User: The target is a 15-hydroxyprostaglandin dehydrogenase [NAD(+)]-like protein from Obtectomera. How does this 94-residue minibinder sit on it?

Target: MARNLNNKLAVITGGVQGIGLEITKAFLKKGVKQVILLDVNEKVGAEIVNTLNSAYGENKAVFIKCDITTDLEAVSKLIFDRYKTVDILVNNAGVFCEDNPKKCMAVNATAVIEWTLKFWEHMRKDKGGIGGTILNTGSIYSYRIDPFCAVYRASKFAVLGFTKTLGLEYHYAKSGVRVVAICPGYTRTKIVTATAEQEQVQQEYDKFLKTVVWQDPSAVGRAAVEVFERADSGTAWCIEGDRAIEEV

Starting design: MSSSSSEDEEIEDLREQLESFEDEKDQAQERIQEKQARLAELLEQLPDNPGGGEEAAELAEEAEDVAEEIEELEEEDDRLEAAIEILREALEER

Structure prediction before any mutation:
């Protein structure tokens, strides 16, 4: 079955900056009907949405101030009541904070799981929904191990395991809701780098980061469109070095 | 067809927005450089003002204020860059 973004409604967390904004722009370029951007920064969100609407047309983007760790019930009710159906949820918001494991797990793992389950229940065909796609931003750190970012890796491993499980044919055949992941490599964003427990580890990580292959976040935007168009439910796809996506 | 003149007006509006954002970004970067120079000056003075006095506290407070201003300007610069990229990409597609 061919999939395309025309006339789709997408909800995107962390959608006003970095990878989330590049996914937003890529979806708009492909004719998505409307994007609902969720983020904590109200001033930045409002201006970005105004700029997107100037660029792509009136009412193409909508901003809702949202903390994904606390606002799920209120914001999901608002979205479901106002828009009725949602075609796409992109769980993209995330943080690096090695010095605050509870926050890292709450934002990167728990919120992603809770938002997925809430929207999955609303979207599923066997309960009156229209089906759709849930796309979770993982990381190459969802399945790779090295000495750095232990807490962040734990949170992203959780996202991958959850995504592959809920996306299995067992669930997809009943729900019509595809659940997939994108796993970006090292991407140039304004992400807040968590401090390591020891200063020496942070210095080694900074040195290591000078050796990796970087990409612009636009690579992830393009990959998100390709994954949406082509990926089977329960699959995860690496986008690294702006190369072709690979299933992982 | 009736949207042809409206489309030309939209393109000009986008160009004007782009130019305005580019000017604002240049100004923000200029202010960042000025504030960074001021912060460096303040930090250099702090090691030379011995312990706990009112003068050292005032310099430390000013350094914190300037650092906060730099953060606000850097956030503004990032926001402006994002808006500029959106408009440039939209104009290229037209």
């Amino acid at each position: 079955m061919a999939r395309n973004l025309n006339n789709k409604l997408a909800v995107i967390t962390g959608g006003v900056q970095g990878i989330g904004l590049e996914i937003t722009k890529a979806f708009l370029k492909k004719g998505v009907k409307q994007v609902i951007l969720l983020d904590v920064n109200e001033k930045v969100g409002a201006e970005i949405v105004n700029t997107l609407n100037s660029a792509y047309g009136e009412n193409k983007a909508v901003f809702i101030k949202c903390d994904i760790t606390t606002d799920l019930e209120a914001v999901s009710k608002l979205i479901f009541d106002r828009y009725k159906t949602v075609d796409i949820l992109v769980n993209n918001a995330g943080v690096f904070c090695e010095d605050n494991p509870k926050k890292c797990m709450a934002v990167n793992a728990t919120a992603v799981i809770e938002w997925t389950l809430k929207f999955w229940e609303h979207m599923r065909k066997d309960k009156g929904g229209i089906g759709g796609t849930i796309l979770n931003t993982g990381s190459i750190y969802s399945y790779r191990i090295d000495p750095f970012c232990a807490v962040y890796r734990a949170s992203k491993f959780a996202v991958l395991g959850f995504t592959k499980t809920l996306g299995l044919e067992y669930h997809y055949a009943k729900s019509g809701v595809r659940v997939v992941a994108i796993c970006p490599g090292y991407t140039r964003t304004k992400i807040v780098t968590a401090t390591a427990e020891q200063e020496q580890v942070q210095q080694e990580y900074d040195k290591f980061l000078k050796t990796v292959v970087w990409q612009d976040p636009s690579a992830v935007g393009r990959a998100a469109v390709e994954v949406f168009e082509r990926a089977d439910s329960g699959t995860a796809w690496c986008i690294e070095g702006d190369r072709a996506i690979e299933e992982v | 067809m009736s949207s042809s003149s409206s489309e030309d007006e939209e393109i000009e509006d986008l160009r004007e927005q782009l130019e305005s954002f580019e000017d604002e970004k240049d100004q923000a970067q200029e202010r960042i450089q000025e504030k960074q120079a001021r912060l460096a000056e303040l930090l250099e003075q702090l090691p030379d003002n011995p312990g706990g006095g009112e003068e050292a506290a005032e310099l430390a407070e000013e350094a914190e204020d300037v650092a906060e201003e730099i953060e606000e300007l850097e956030e503004e610069d990032d926001r402006l860059e994002a808006a500029i990229e959106i408009l440039r990409e939209a104009l290229e597609e037209r």

Reply: All structures and binding outcomes here are computer predictions, not measurements. The binder's second helix does most of the work. Its I86 nestles among target L21, K25, I48, T51 and L52, while D78, R79 and E89 form salt bridges. From the first helix, L14 and Q17 reach target S54. Each step builds on the baseline, the best design so far.

User: What do F21I, A83G and E93A do?

Reply: They bring a predicted loss. I21 drops faint contacts with target E47 and T51, A93 leaves target K29, and binder I86 loses target I48. G83 only grazes T51, and glycine may loosen the helix.

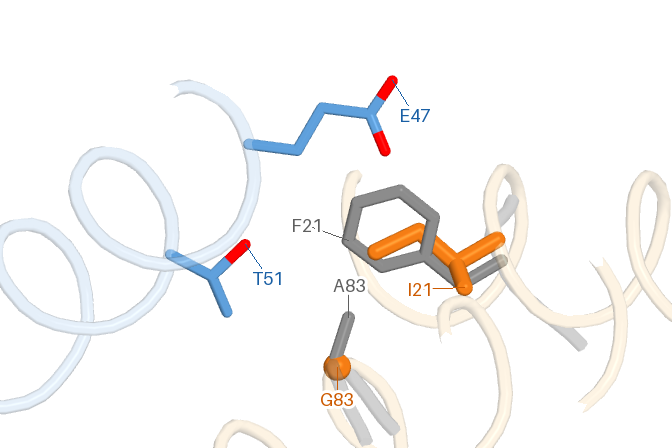
A83G and F21I near target E47 and T51, with old side chains gray, new ones orange and target residues blue. The close-ups each come from a single predicted structure, whose polar contacts are dashed; only those that persist from model to model count as bonds in the text.

User: And A82T with E89Q?

Reply: Binding is predicted to be much weaker. T82 settles against target I48, but Q89 trades salt bridges with target K25 and K29 for a hydrogen bond to K25. The lost charge is a plausible cause.

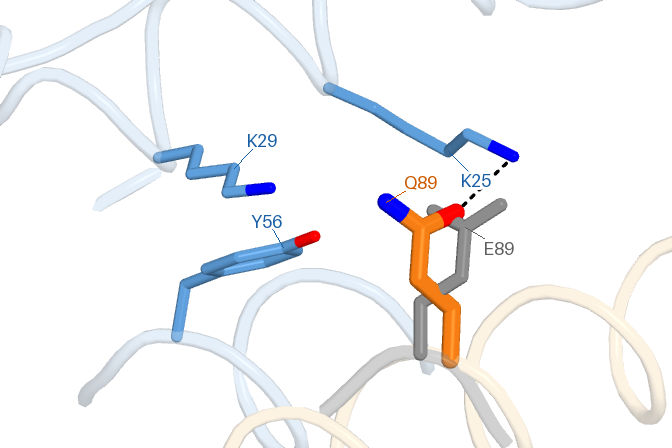
E89Q with target K25, K29 and Y56.

User: What about F21W and E93A?

Reply: A large predicted loss. W21 rests on target T51, but A93 leaves target K29 and binder Q17 loses its hydrogen bond to target S54. The bigger ring may displace its neighbours.

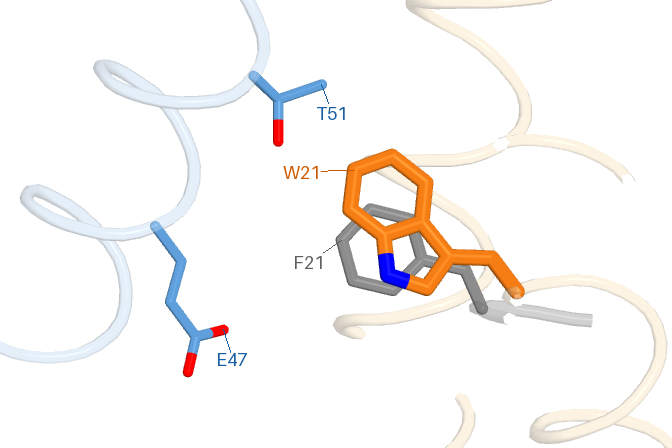
F21W beside target E47 and T51.

User: E85R, L87T and E93S?

Reply: This variant is predicted to bind far more weakly. In the baseline, L87 meets target T51, E93 meets target K29, and E85 lies near target E22. The variant cannot be placed reliably, so its contacts are unknown.

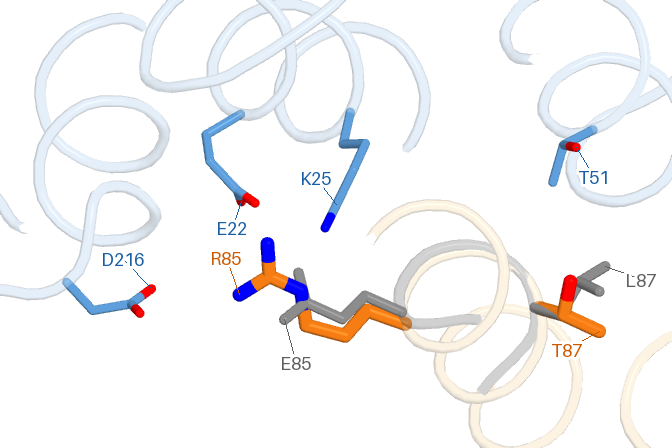
E85R and L87T with target E22, K25 and T51.

User: How do I86L, L87H and E93Y fare?

Reply: Predicted binding falls sharply, leaving no dependable pose. I86 and L87 both lie against target T51, so reshaping one and making the other polar may spoil the central fit.

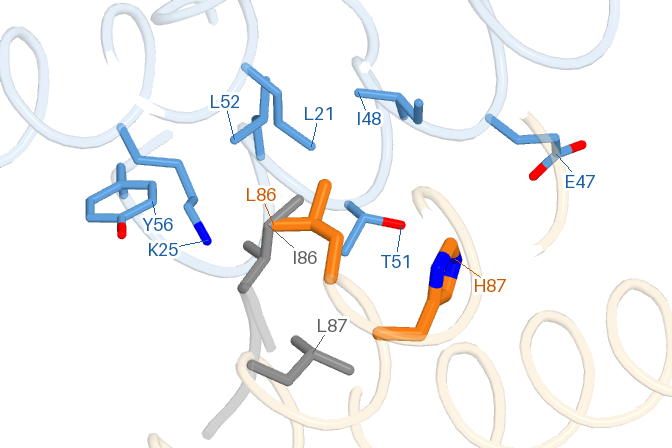
I86L and L87H amid target L21, I48, T51 and L52.

User: What of I70L and R79S?

Reply: This design is predicted to bind more tightly and becomes the baseline. S79 stays against target V44 and replaces the salt bridge to target E47 with a hydrogen bond. Binder E75 now reaches target N41 and V44, though E93 slips off target K29. L70 makes no lasting contact, so the likelier explanation is that the small serine lets the helix settle.

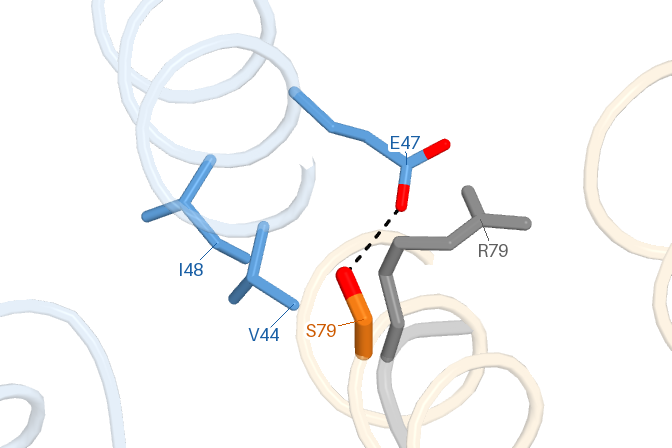
R79S with target V44, E47 and I48.

User: And Q17Y, D78N and E85Q?

Reply: Weaker binding is predicted. Y17 touches target S54 without the former hydrogen bond, while N78 and Q85 give up salt bridges to target K190 and K25. Those lysines seem to welcome acidic partners, but this step isolates neither bridge.

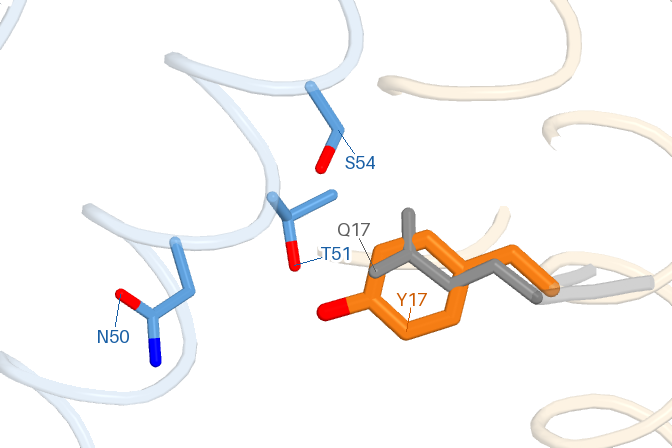
Q17Y near target N50, T51 and S54.

User: What happens with E75Y and E85S?

Reply: The result is a predicted loss. Y75 lies against target N41 and V44 but lacks glutamate's hydrogen bond to N41. S85 hydrogen-bonds to target K25 in place of a salt bridge. Either change could contribute.

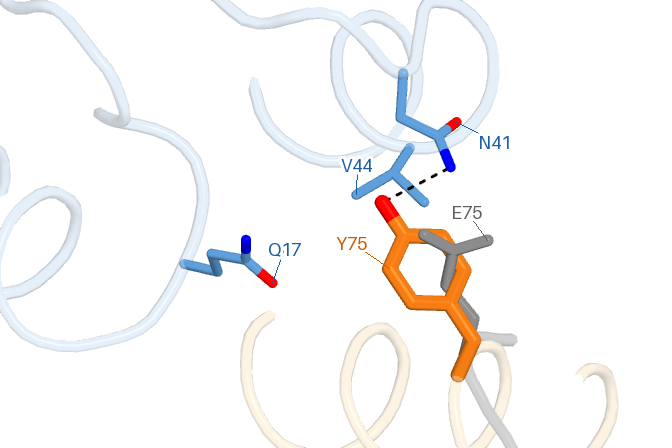
E75Y beside target N41 and V44.

User: E76Q, L80F and I86T?

Reply: The predicted loss is large, and the binder's placement becomes uncertain. E76 and L80 only skim the target, whereas I86 fits against target I48, T51 and L52. Smaller, polar threonine probably suits that greasy patch poorly.

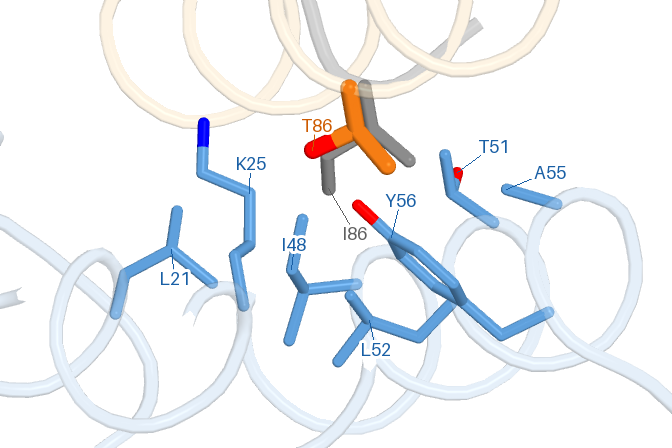
I86T among target L21, I48, T51 and L52.

User: How about S79D with E89P?

Reply: Far weaker binding is expected, with no trustworthy pose. Aspartate may repel target E47, which S79 hydrogen-bonds. Proline removes the charge that pairs with target K25 and K29, and tends to break helices.

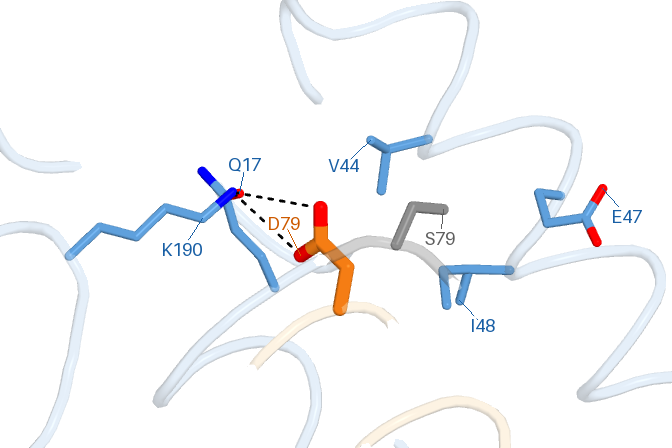
S79D near target V44, E47 and K190.

User: And A82E, A83W and R94K?

Reply: These mutations give a large predicted loss. No reliable arrangement emerges, but the alanines face target L21, I48 and T51, where charge or great bulk may not fit. R94's hydrogen bond to the backbone of target A55 is also at risk.

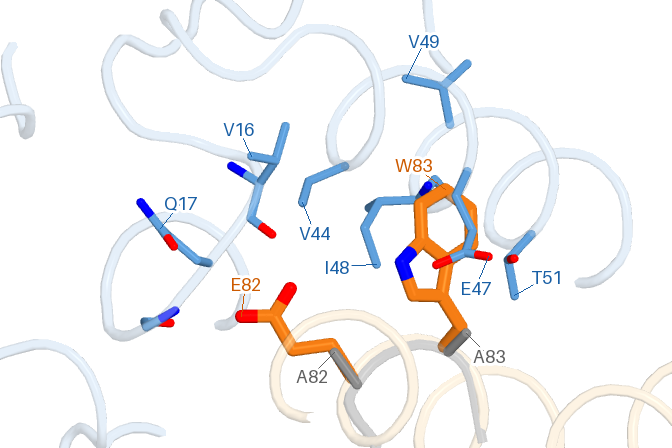
A83W and A82E, laid onto the baseline's pose, near target V44, I48 and T51.

User: What do D78I, S79N and L87F do?

Reply: Modelled binding drops steeply, and the new contacts cannot be read. Isoleucine cannot keep D78's salt bridge to target K190, and the other mutations add bulk beside target V44 and T51. Any of them might be responsible.

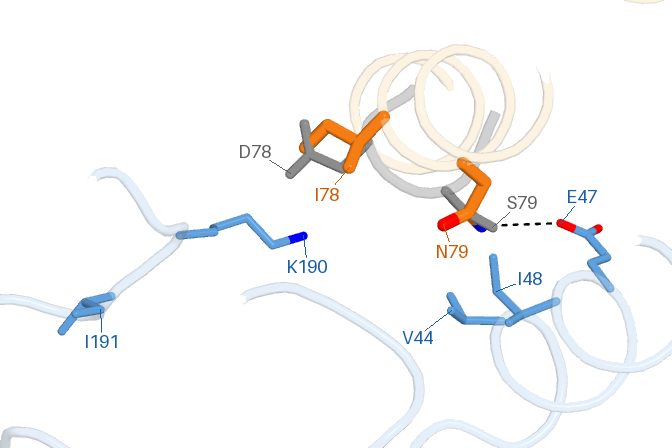
S79N and D78I with target V44, E47 and K190.

User: E74Q, E81D and A83Q?

Reply: A predicted gain, so all three join the baseline. Where alanine simply touches target T51, Q83 also hydrogen-bonds to it and leans on target E47. Binder E93 regains target K29, and binder E24 no longer sits near the like-charged E47. Q74 and D81 have no stable contacts, which suggests, without proving, that Q83 matters most.

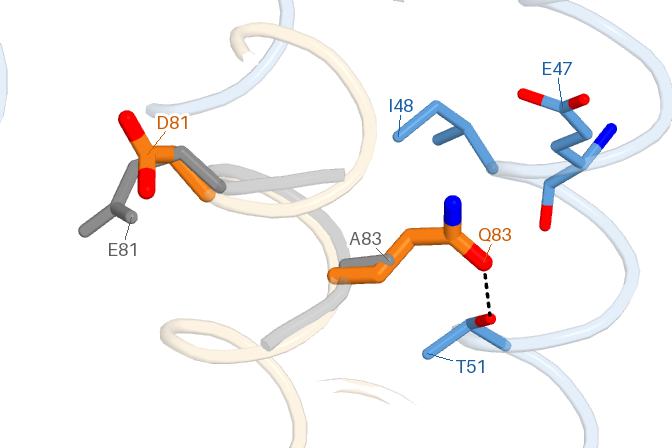
A83Q and E81D with target E47, I48 and T51.

User: What about Q83V and E89A?

Reply: The design is predicted to bind much more weakly. V83 adds contact with target I48 but loses the hydrogen bond to target T51, and A89 forfeits the bridges to target K25 and K29. The new packing apparently cannot make up for these polar links.

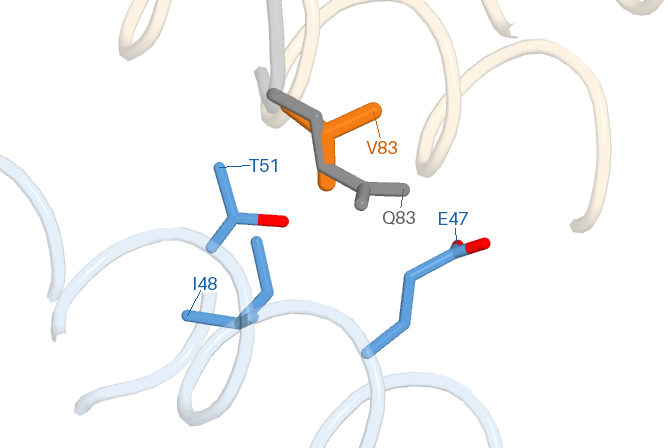
Q83V beside target E47, I48 and T51.

User: And D65Q with E85S?

Reply: Predicted binding is essentially unchanged, so the baseline stays. Position 65 is off the interface, and S85 again swaps the salt bridge to target K25 for a hydrogen bond. That tolerance hints that E75Y drives the earlier loss, though the baselines differ.

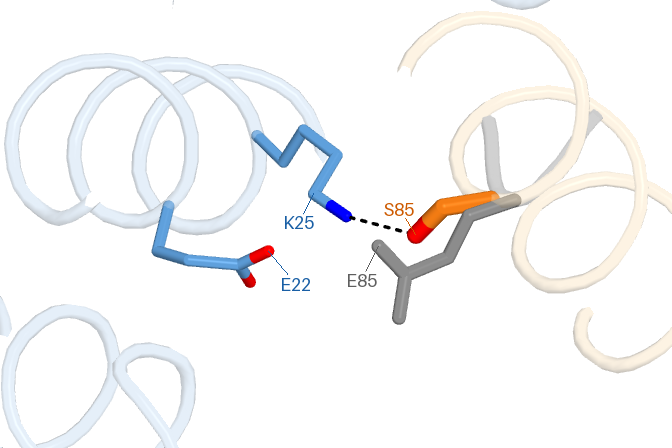
E85S near target E22 and K25.

User: How do E61A and E71V fare?

Reply: They make no real difference to predicted binding and are not kept. Neither position holds a steady target contact before or after.

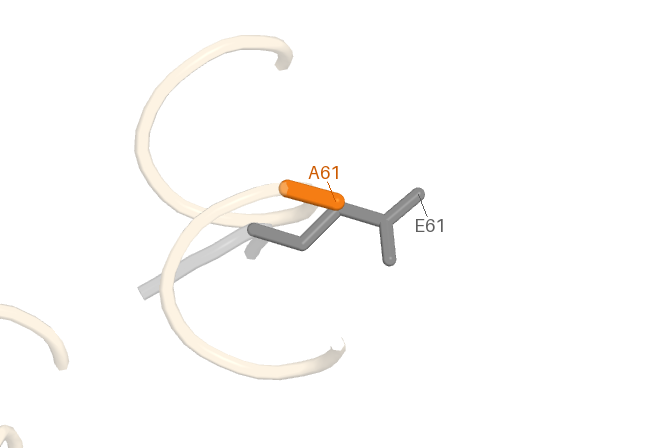
E61A, with no target residue close enough to draw.

User: Which design is best overall, and what does this target want?

Reply: The best carries I70L, E74Q, R79S, E81D and A83Q. It is predicted to bind far more tightly than the start, with a confidently modelled interface.

Final design: MSSSSSEDEEIEDLREQLESFEDEKDQAQERIQEKQARLAELLEQLPDNPGGGEEAAELAEEAEDVAEELEELQEEDDSLDAQIEILREALEER

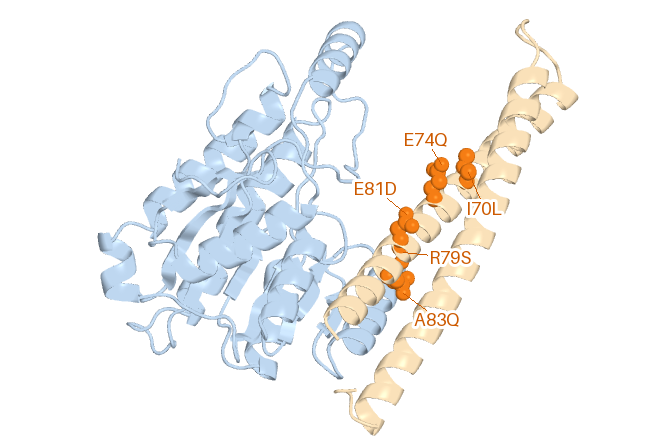
The final complex, target pale blue and binder pale orange, with mutated side chains as orange spheres.

Because the mutations come in groups, individual roles are inferred. The predictions favor a helix with a hydrophobic centre: I86 against target I48, T51 and L52, supported by L87 and A90. Beside it, they favor hydrogen-bonding side chains: glutamine at 83 for target T51, a small serine at 79 for target E47, and glutamate at 75 for target N41. Acids suit the target's lysines, especially E89 at K25 and K29, with D78 at K190 and E93 at K29, while binder position 85 tolerates serine.

The predictions disfavor designs that remove the charge at binder position 89, replace I86 or L87, put glycine or proline in the contact helix, or bring large aromatic rings into positions 17, 75 or 83.